# Refining a minibinder against dolichol-phosphate mannosyltransferase subunit 1

The target is dolichol-phosphate mannosyltransferase subunit 1: MASKEGSRTPPRSRREPGGRAPRQDKYSVLLPTYNERENLPLIVWLLVKSFSESGINYEIIIIDDGSPDGTRDVAEQLEKIYGSDKILLRPREKKLGLGTAYIHGMKHATGNYIIIMDADLSHHPKFIPEFIRKQKEGNFDIVSGTRYKGNGGVYGWDLKRKLISRGANFVTQILLRPGASDLTGSFRLYRKEVLQKLIEKCVSKGYVFQMEMIVRARQLNYTIGEVCN

The starting design is an 88-residue minibinder: MSEKLAKKFEKEFKEFEKFLKKFQKLMDKKAKKFKKAAKSGKGSEKAEKNYKLFKSFYLPTKKNFKKFMEREYEEELERERREEEERQ

The two are predicted to dock like this:
Amino acid sequence: MASKEGSRTPPRSRREPGGRAPRQDKYSVLLPTYNERENLPLIVWLLVKSFSESGINYEIIIIDDGSPDGTRDVAEQLEKIYGSDKILLRPREKKLGLGTAYIHGMKHATGNYIIIMDADLSHHPKFIPEFIRKQKEGNFDIVSGTRYKGNGGVYGWDLKRKLISRGANFVTQILLRPGASDLTGSFRLYRKEVLQKLIEKCVSKGYVFQMEMIVRARQLNYTIGEVCN
Amino acid sequence: MSEKLAKKFEKEFKEFEKFLKKFQKLMDKKAKKFKKAAKSGKGSEKAEKNYKLFKSFYLPTKKNFKKFMEREYEEELERERREEEERQ
Repeated sequence: MASKEGSRTPPRSRREPGGRAPRQDKYSVLLPTYNERENLPLIVWLLVKSFSESGINYEIIIIDDGSPDGTRDVAEQLEKIYGSDKILLRPREKKLGLGTAYIHGMKHATGNYIIIMDADLSHHPKFIPEFIRKQKEGNFDIVSGTRYKGNGGVYGWDLKRKLISRGANFVTQILLRPGASDLTGSFRLYRKEVLQKLIEKCVSKGYVFQMEMIVRARQLNYTIGEVCN
Repeated sequence: MSEKLAKKFEKEFKEFEKFLKKFQKLMDKKAKKFKKAAKSGKGSEKAEKNYKLFKSFYLPTKKNFKKFMEREYEEELERERREEEERQ
């Protein structure tokens, strides 16, 4: 019954305070950067291409943490090329931890959905339309990217074995838990209000932040979909 | 099938090259400001370093994109192989 209200989106009970939600879904990409001078034009070009070819309403929020290599200057030129309505440069003076970068960027996000990804070319924006489709099909609160591993997860197991053999303590314990592959993904789509709630509860600094968000999402019974990317 | 995929990746690479040349022209304008400051004498070593930083942007970025596209091409071939196996 909810699907019949799509093009005629009269009030759904969850979204009836209708002035709150945008008329059209909008996706805000949070893109933290530090020393990404050579990757930033590339990832932004790919993002703009993916969104534009799919007709998706978007903005890209670049949170540069005081890069000494000229990354901020690169971001300024991208803003000139694509326009300040599409590229929002929100710099910080120095690195203050990944979670704080997301908090900073979310202050400026106008989308009702948030996409988080790394600027280092670990992830291809071409999968964004698939994330969006997955979210809509399952009405998920979160969609997380996972690397295609083949049946049985052989590549993820090899990484776990290497970490164990090096004697890594805390990270190894997290990676050995069931579902650990979805804990380490850094390419994710969130409902804005969901991400805001999760960030308020997360206190991790650095590399465990992405893991903590998924753990807390499960604790709060948020629904999580997956896209193999 | 792989010829069609290779042609798609070659087209995308050329599109990025055009964008990157335009982008380099904008960075050259910024580099000129640093070159002018370097000639004034005050803070010239920092200005000269910044000038060099932005002048030669094109080639390293193109190399990074080529590596990225080669990785993506190989991953797309593997993805297509797995999908074909699942149909059998």

Its two helices lay phenylalanines over a largely nonpolar target patch that includes P41, L42, W45, V74 and I81. Around it, binder K30 forms salt bridges with target D73 and E76, and binder E72 and E76 with target K126.

Every structure and binding effect here is a computational prediction, not a measurement. Each round mutates the template, the best design so far, and is judged against it.

## Round 1: F19Q and E72Q

Once this variant is adopted, the binder is predicted to bind far more loosely. F19 rests on target W45, I81 and Y82, while E72 meets target H124 and K126. The variant cannot be placed reliably, so its contacts are unknown, but giving up both an aromatic ring and a salt bridge is plausibly costly.

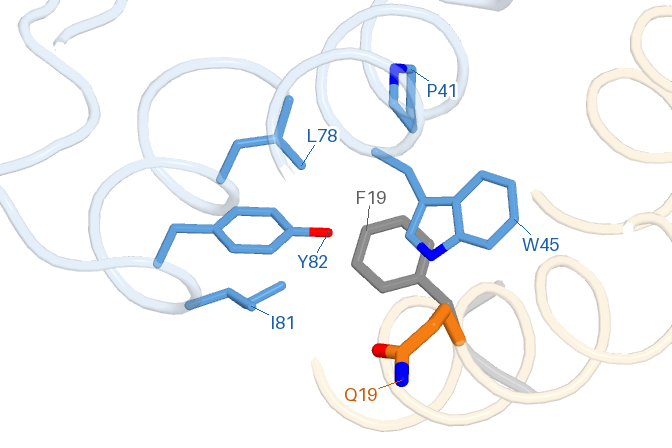
F19Q near target W45, I81 and Y82, with the old side chain gray, the new one orange and target residues blue. Only one of the repeated predictions is pictured each time, with dashes for its possible hydrogen bonds; the text goes by what most predictions agree on, which may be fewer bonds.

## Round 2: L53K and E86N

Taken together, these mutations appear binding-neutral in the model. K53 loses leucine's packing on target R37 and D69 but keeps the backbone hydrogen bond to R37, suggesting that leucine is dispensable. Neither residue at 86 has a lasting contact.

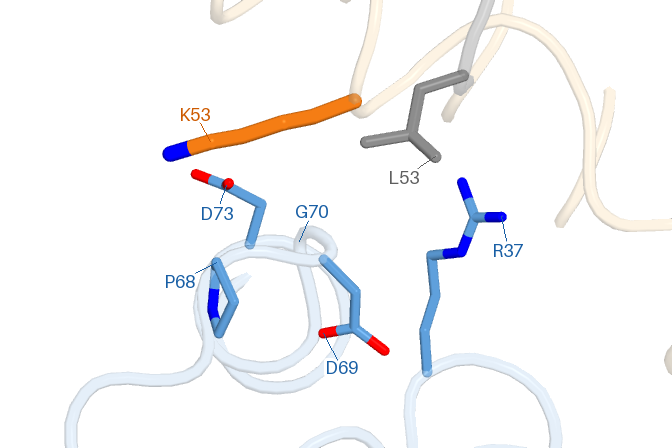
L53K near target R37 and D69.

## Round 3: E12D and K30L

This pair renders the binder no more or less sticky in the prediction. D12 trades packing on target W45 and K49 for a salt bridge to K49. L30 loses the bridges to target D73 and E76, and only grazes D73 and Q77. The changes may cancel, or these bridges may matter little.

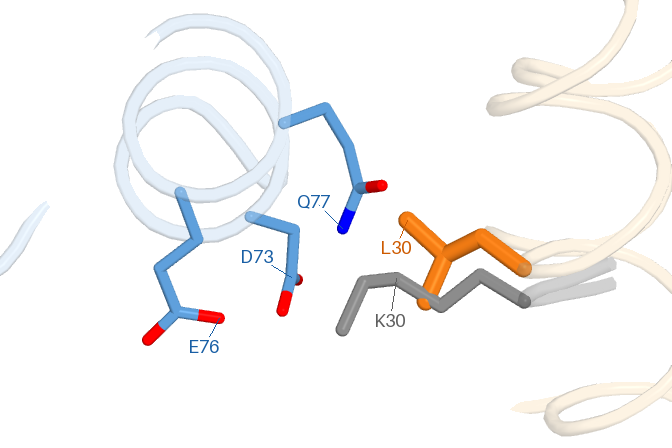
K30L near target D73, E76 and Q77.

## Round 4: M27L and E48K

Variant and template are predicted to bind about the same. Leucine, nonpolar like methionine, still lies against target Q77, and position 48 stays clear of the target with either charge.

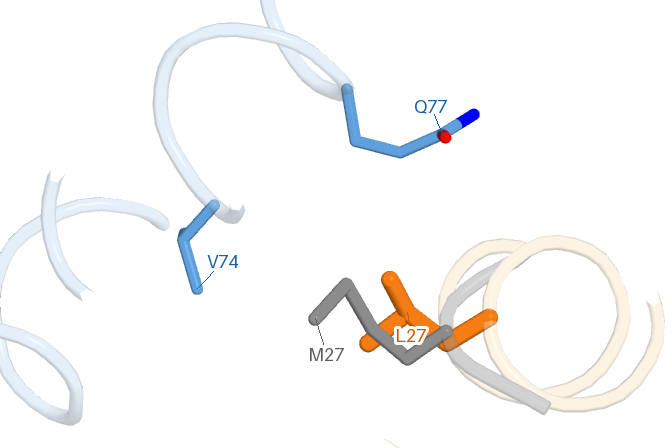
M27L near target V74 and Q77.

## Round 5: L53E and R82Y

Once these mutations are made, the modelled interaction is undermined. E53 keeps the backbone bond to target R37 but loses leucine's packing, and Y82 gives up arginine's contact with target Y148. Since lysine at 53 was tolerated, glutamate may be repelled by target D69, though R82Y could also be responsible.

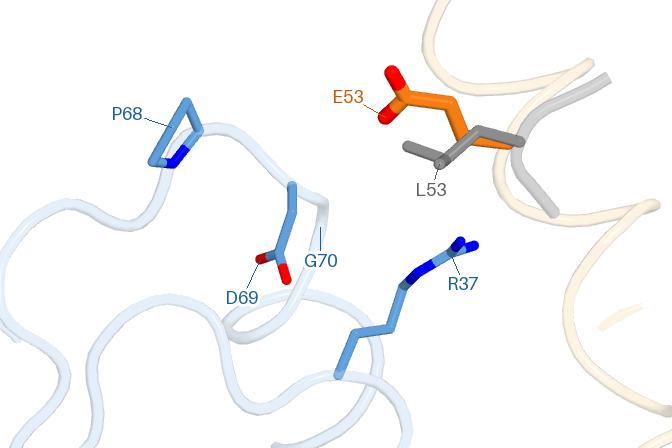
L53E near target R37 and D69.

## Round 6: F16Y and F19Y

With these tyrosines, the binder ends up with worse predicted binding. Y16 still covers target L42 and W45. Y19 hydrogen-bonds to the backbone of target P41 but leaves I81. Burying a hydroxyl means stripping away its water, a cost the new bond may not repay.

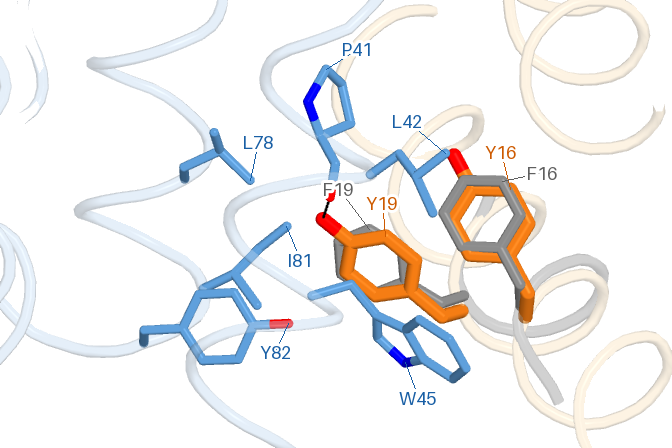
F16Y and F19Y near target P41, L42, W45 and I81.

## Round 7: F19M and E86P

This variant is expected to hold the target more loosely. M19 touches target P41 and W45 but no longer I81 or Y82, while position 86 remains out of contact. Nonpolar character alone seems insufficient at 19, although proline might also disturb the helix end.

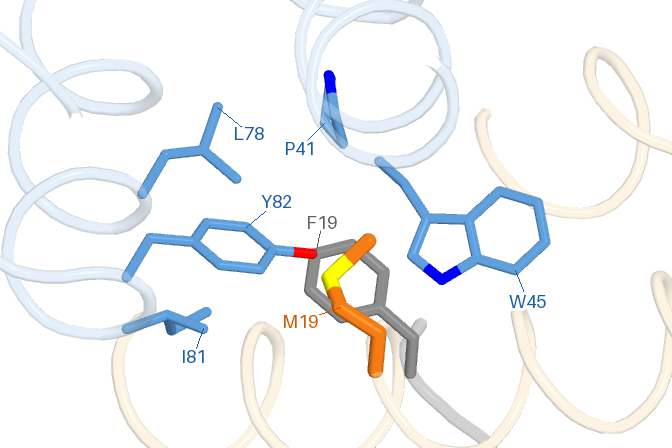
F19M near target P41, W45, I81 and Y82.

## Round 8: P60Q and F68I

Together, these mutations appear to disfavor predicted binding. Q60 settles against target E38, which proline only brushes. I68 retains target L42 and L121 but loses L46 and H124, so the smaller side chain probably underfills this site.

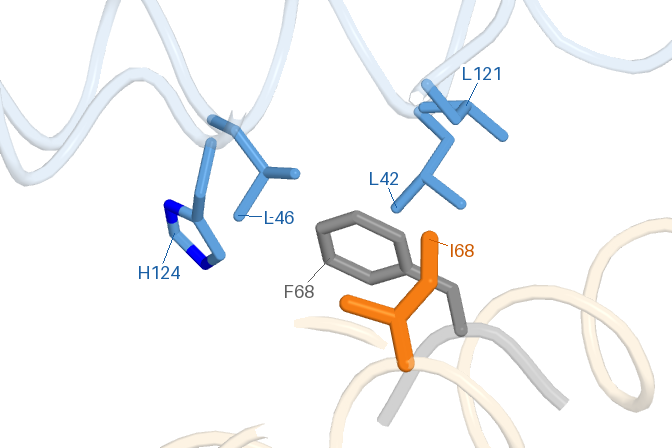
F68I near target L42, L46, L121 and H124.

## Round 9: F54W and R79E

This pair makes the modelled binder less sticky. W54 adds target V74 to the existing contacts with G70 and D73. E79 removes a positive charge near target K126, seemingly helpful, but loses packing on target F127, and binder E75 loses its bridge to target R147. Those losses may outweigh the gains.

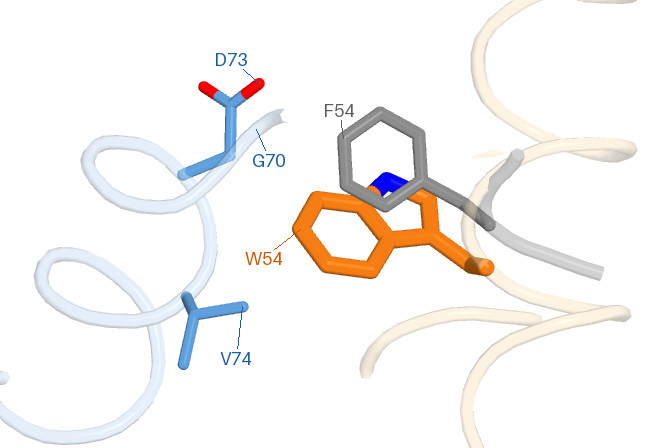
F54W near target G70, D73 and V74.

## Round 10: F57I and P60Y

Against the template, this variant is computed to bind about equally. I57 keeps target R37 and V74 but releases P41, while Y60 leans on target E38. Either the changes offset each other or a smaller nonpolar residue suffices at 57.

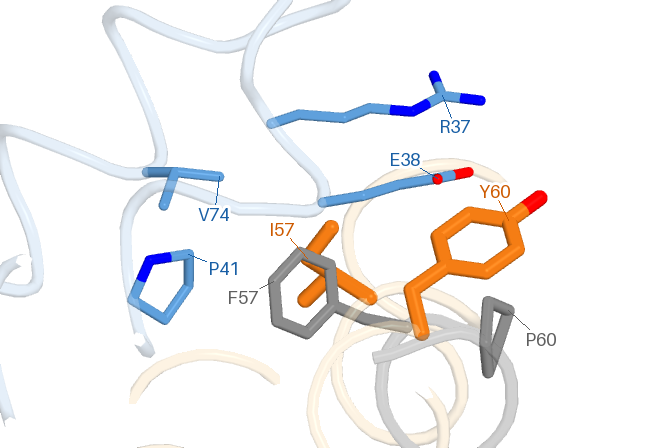
F57I and P60Y near target R37, E38, P41 and V74.

## Round 11: F19A and F57N

With both mutations in place, the predicted interaction weakens. Of phenylalanine's partners, A19 retains only target W45. N57 replaces packing on target R37, P41 and V74 with a hydrogen bond to R37, probably poor compensation for the lost nonpolar cover.

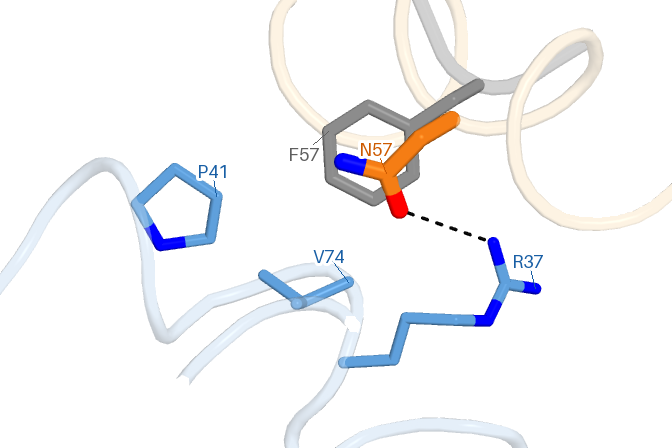
F57N near target R37, P41 and V74.

## Round 12: N64Y and R71Q

Here the binder is predicted to bind about as well as before. Where asparagine only skims the surface, Y64 hydrogen-bonds to target N39 and packs against L42 and L121. Q71 drops arginine's hydrogen bond to the L121 backbone, perhaps cancelling that gain.

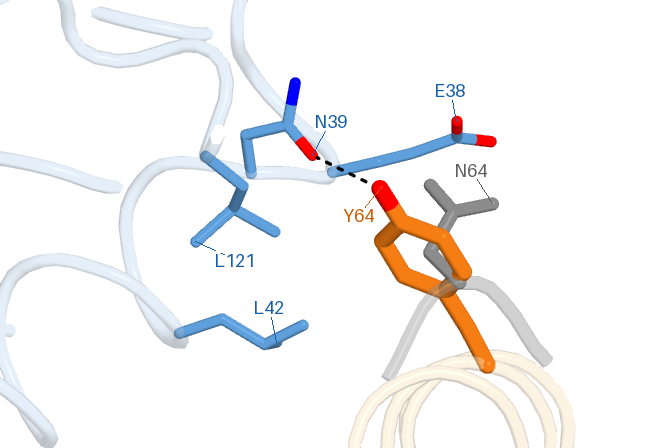
N64Y near target N39, L42 and L121.

## Round 13: L53E and R79S

Adopting this variant loosens predicted binding greatly. E53 now loses even the backbone bond to target R37, and S79 leaves target F127. Both positions have featured in earlier setbacks, but this pairing cannot apportion the blame. The template is still the starting design.

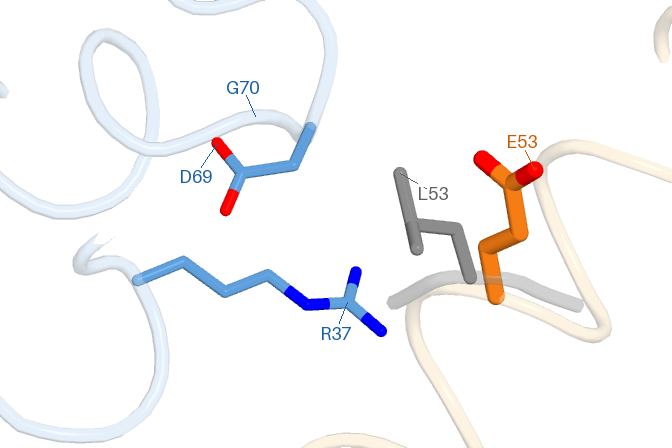
L53E near target R37, D69 and G70.

## Round 14: F23L and M27L

As a pair, these mutations appear to favor binding in the model, and they enter the template. L23 keeps target P41, Q77, L78 and I81 but cedes V74 to L27. Binder F19 gains target L78, and binder N64 hydrogen-bonds to the backbone of target E38.

M27L showed no benefit alongside E48K, which points to F23L or the combination. A smaller residue at 23 may let its neighbors seat better.

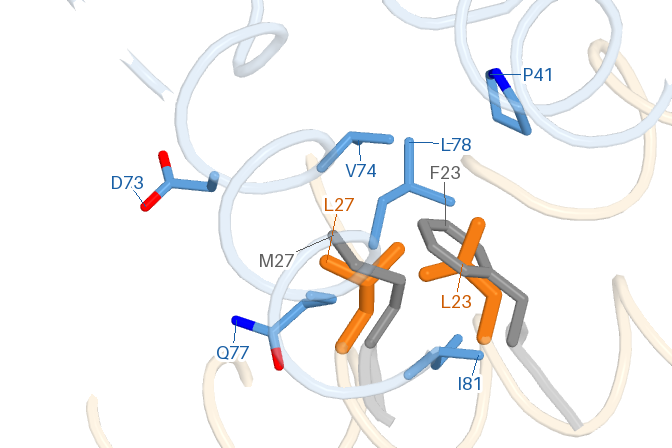
F23L and M27L near target P41, V74, Q77, L78 and I81.

## Round 15: L23I and F65M

These mutations render the binder stickier still in the prediction, and both are kept. I23 retains only target P41, and M65 keeps target L42 but leaves W45. Binder F16 gains target P41, while L27 loses target V74. The contacts, mostly losses, do not explain the improvement.

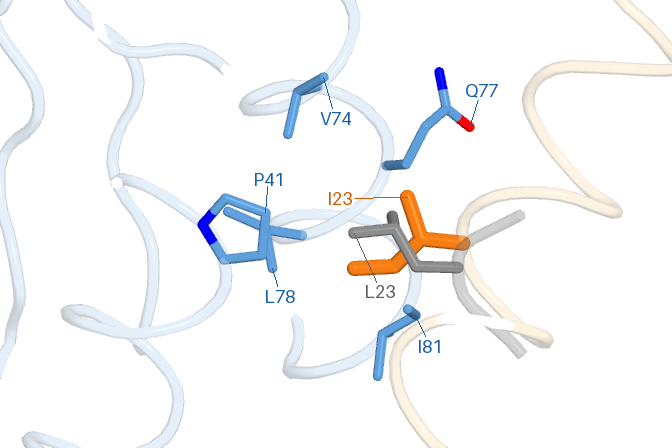
L23I near target P41, Q77, L78 and I81.

## The final design

The best design overall comes from round 15: MSEKLAKKFEKEFKEFEKFLKKIQKLLDKKAKKFKKAAKSGKGSEKAEKNYKLFKSFYLPTKKNMKKFMEREYEEELERERREEEERQ

It carries F23I, M27L and F65M, has a confidently modelled interface, and is predicted to bind far better than the start.

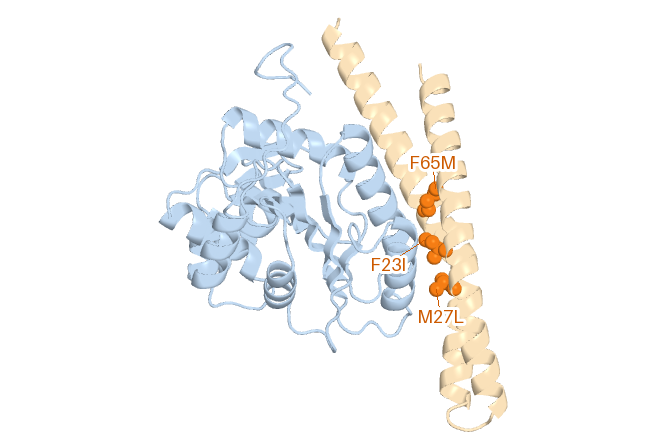
The final complex, with the target pale blue, the binder pale orange and the mutated side chains as orange spheres.

## What this target wants

Mutations came in pairs, so preferences at single positions are inferences. The predictions favor a nonpolar core, with binder F16 on target P41, L42 and W45; F19 across target W45, I81 and Y82; and F68 between target L42, L46, L121 and H124. Binder position 57, beside target V74, seems to need a nonpolar side chain, though not necessarily a ring. Larger is not always better: the favored design has isoleucine at 23, leucine at 27 and methionine at 65.

At the edge, the predictions favor retaining binder E72 and E76 opposite target K126, along with R79, while binder positions 12 and 30 look more forgiving. They argue against replacing F19, adding polar groups to the core, shrinking F68, or putting glutamate at 53 near target D69.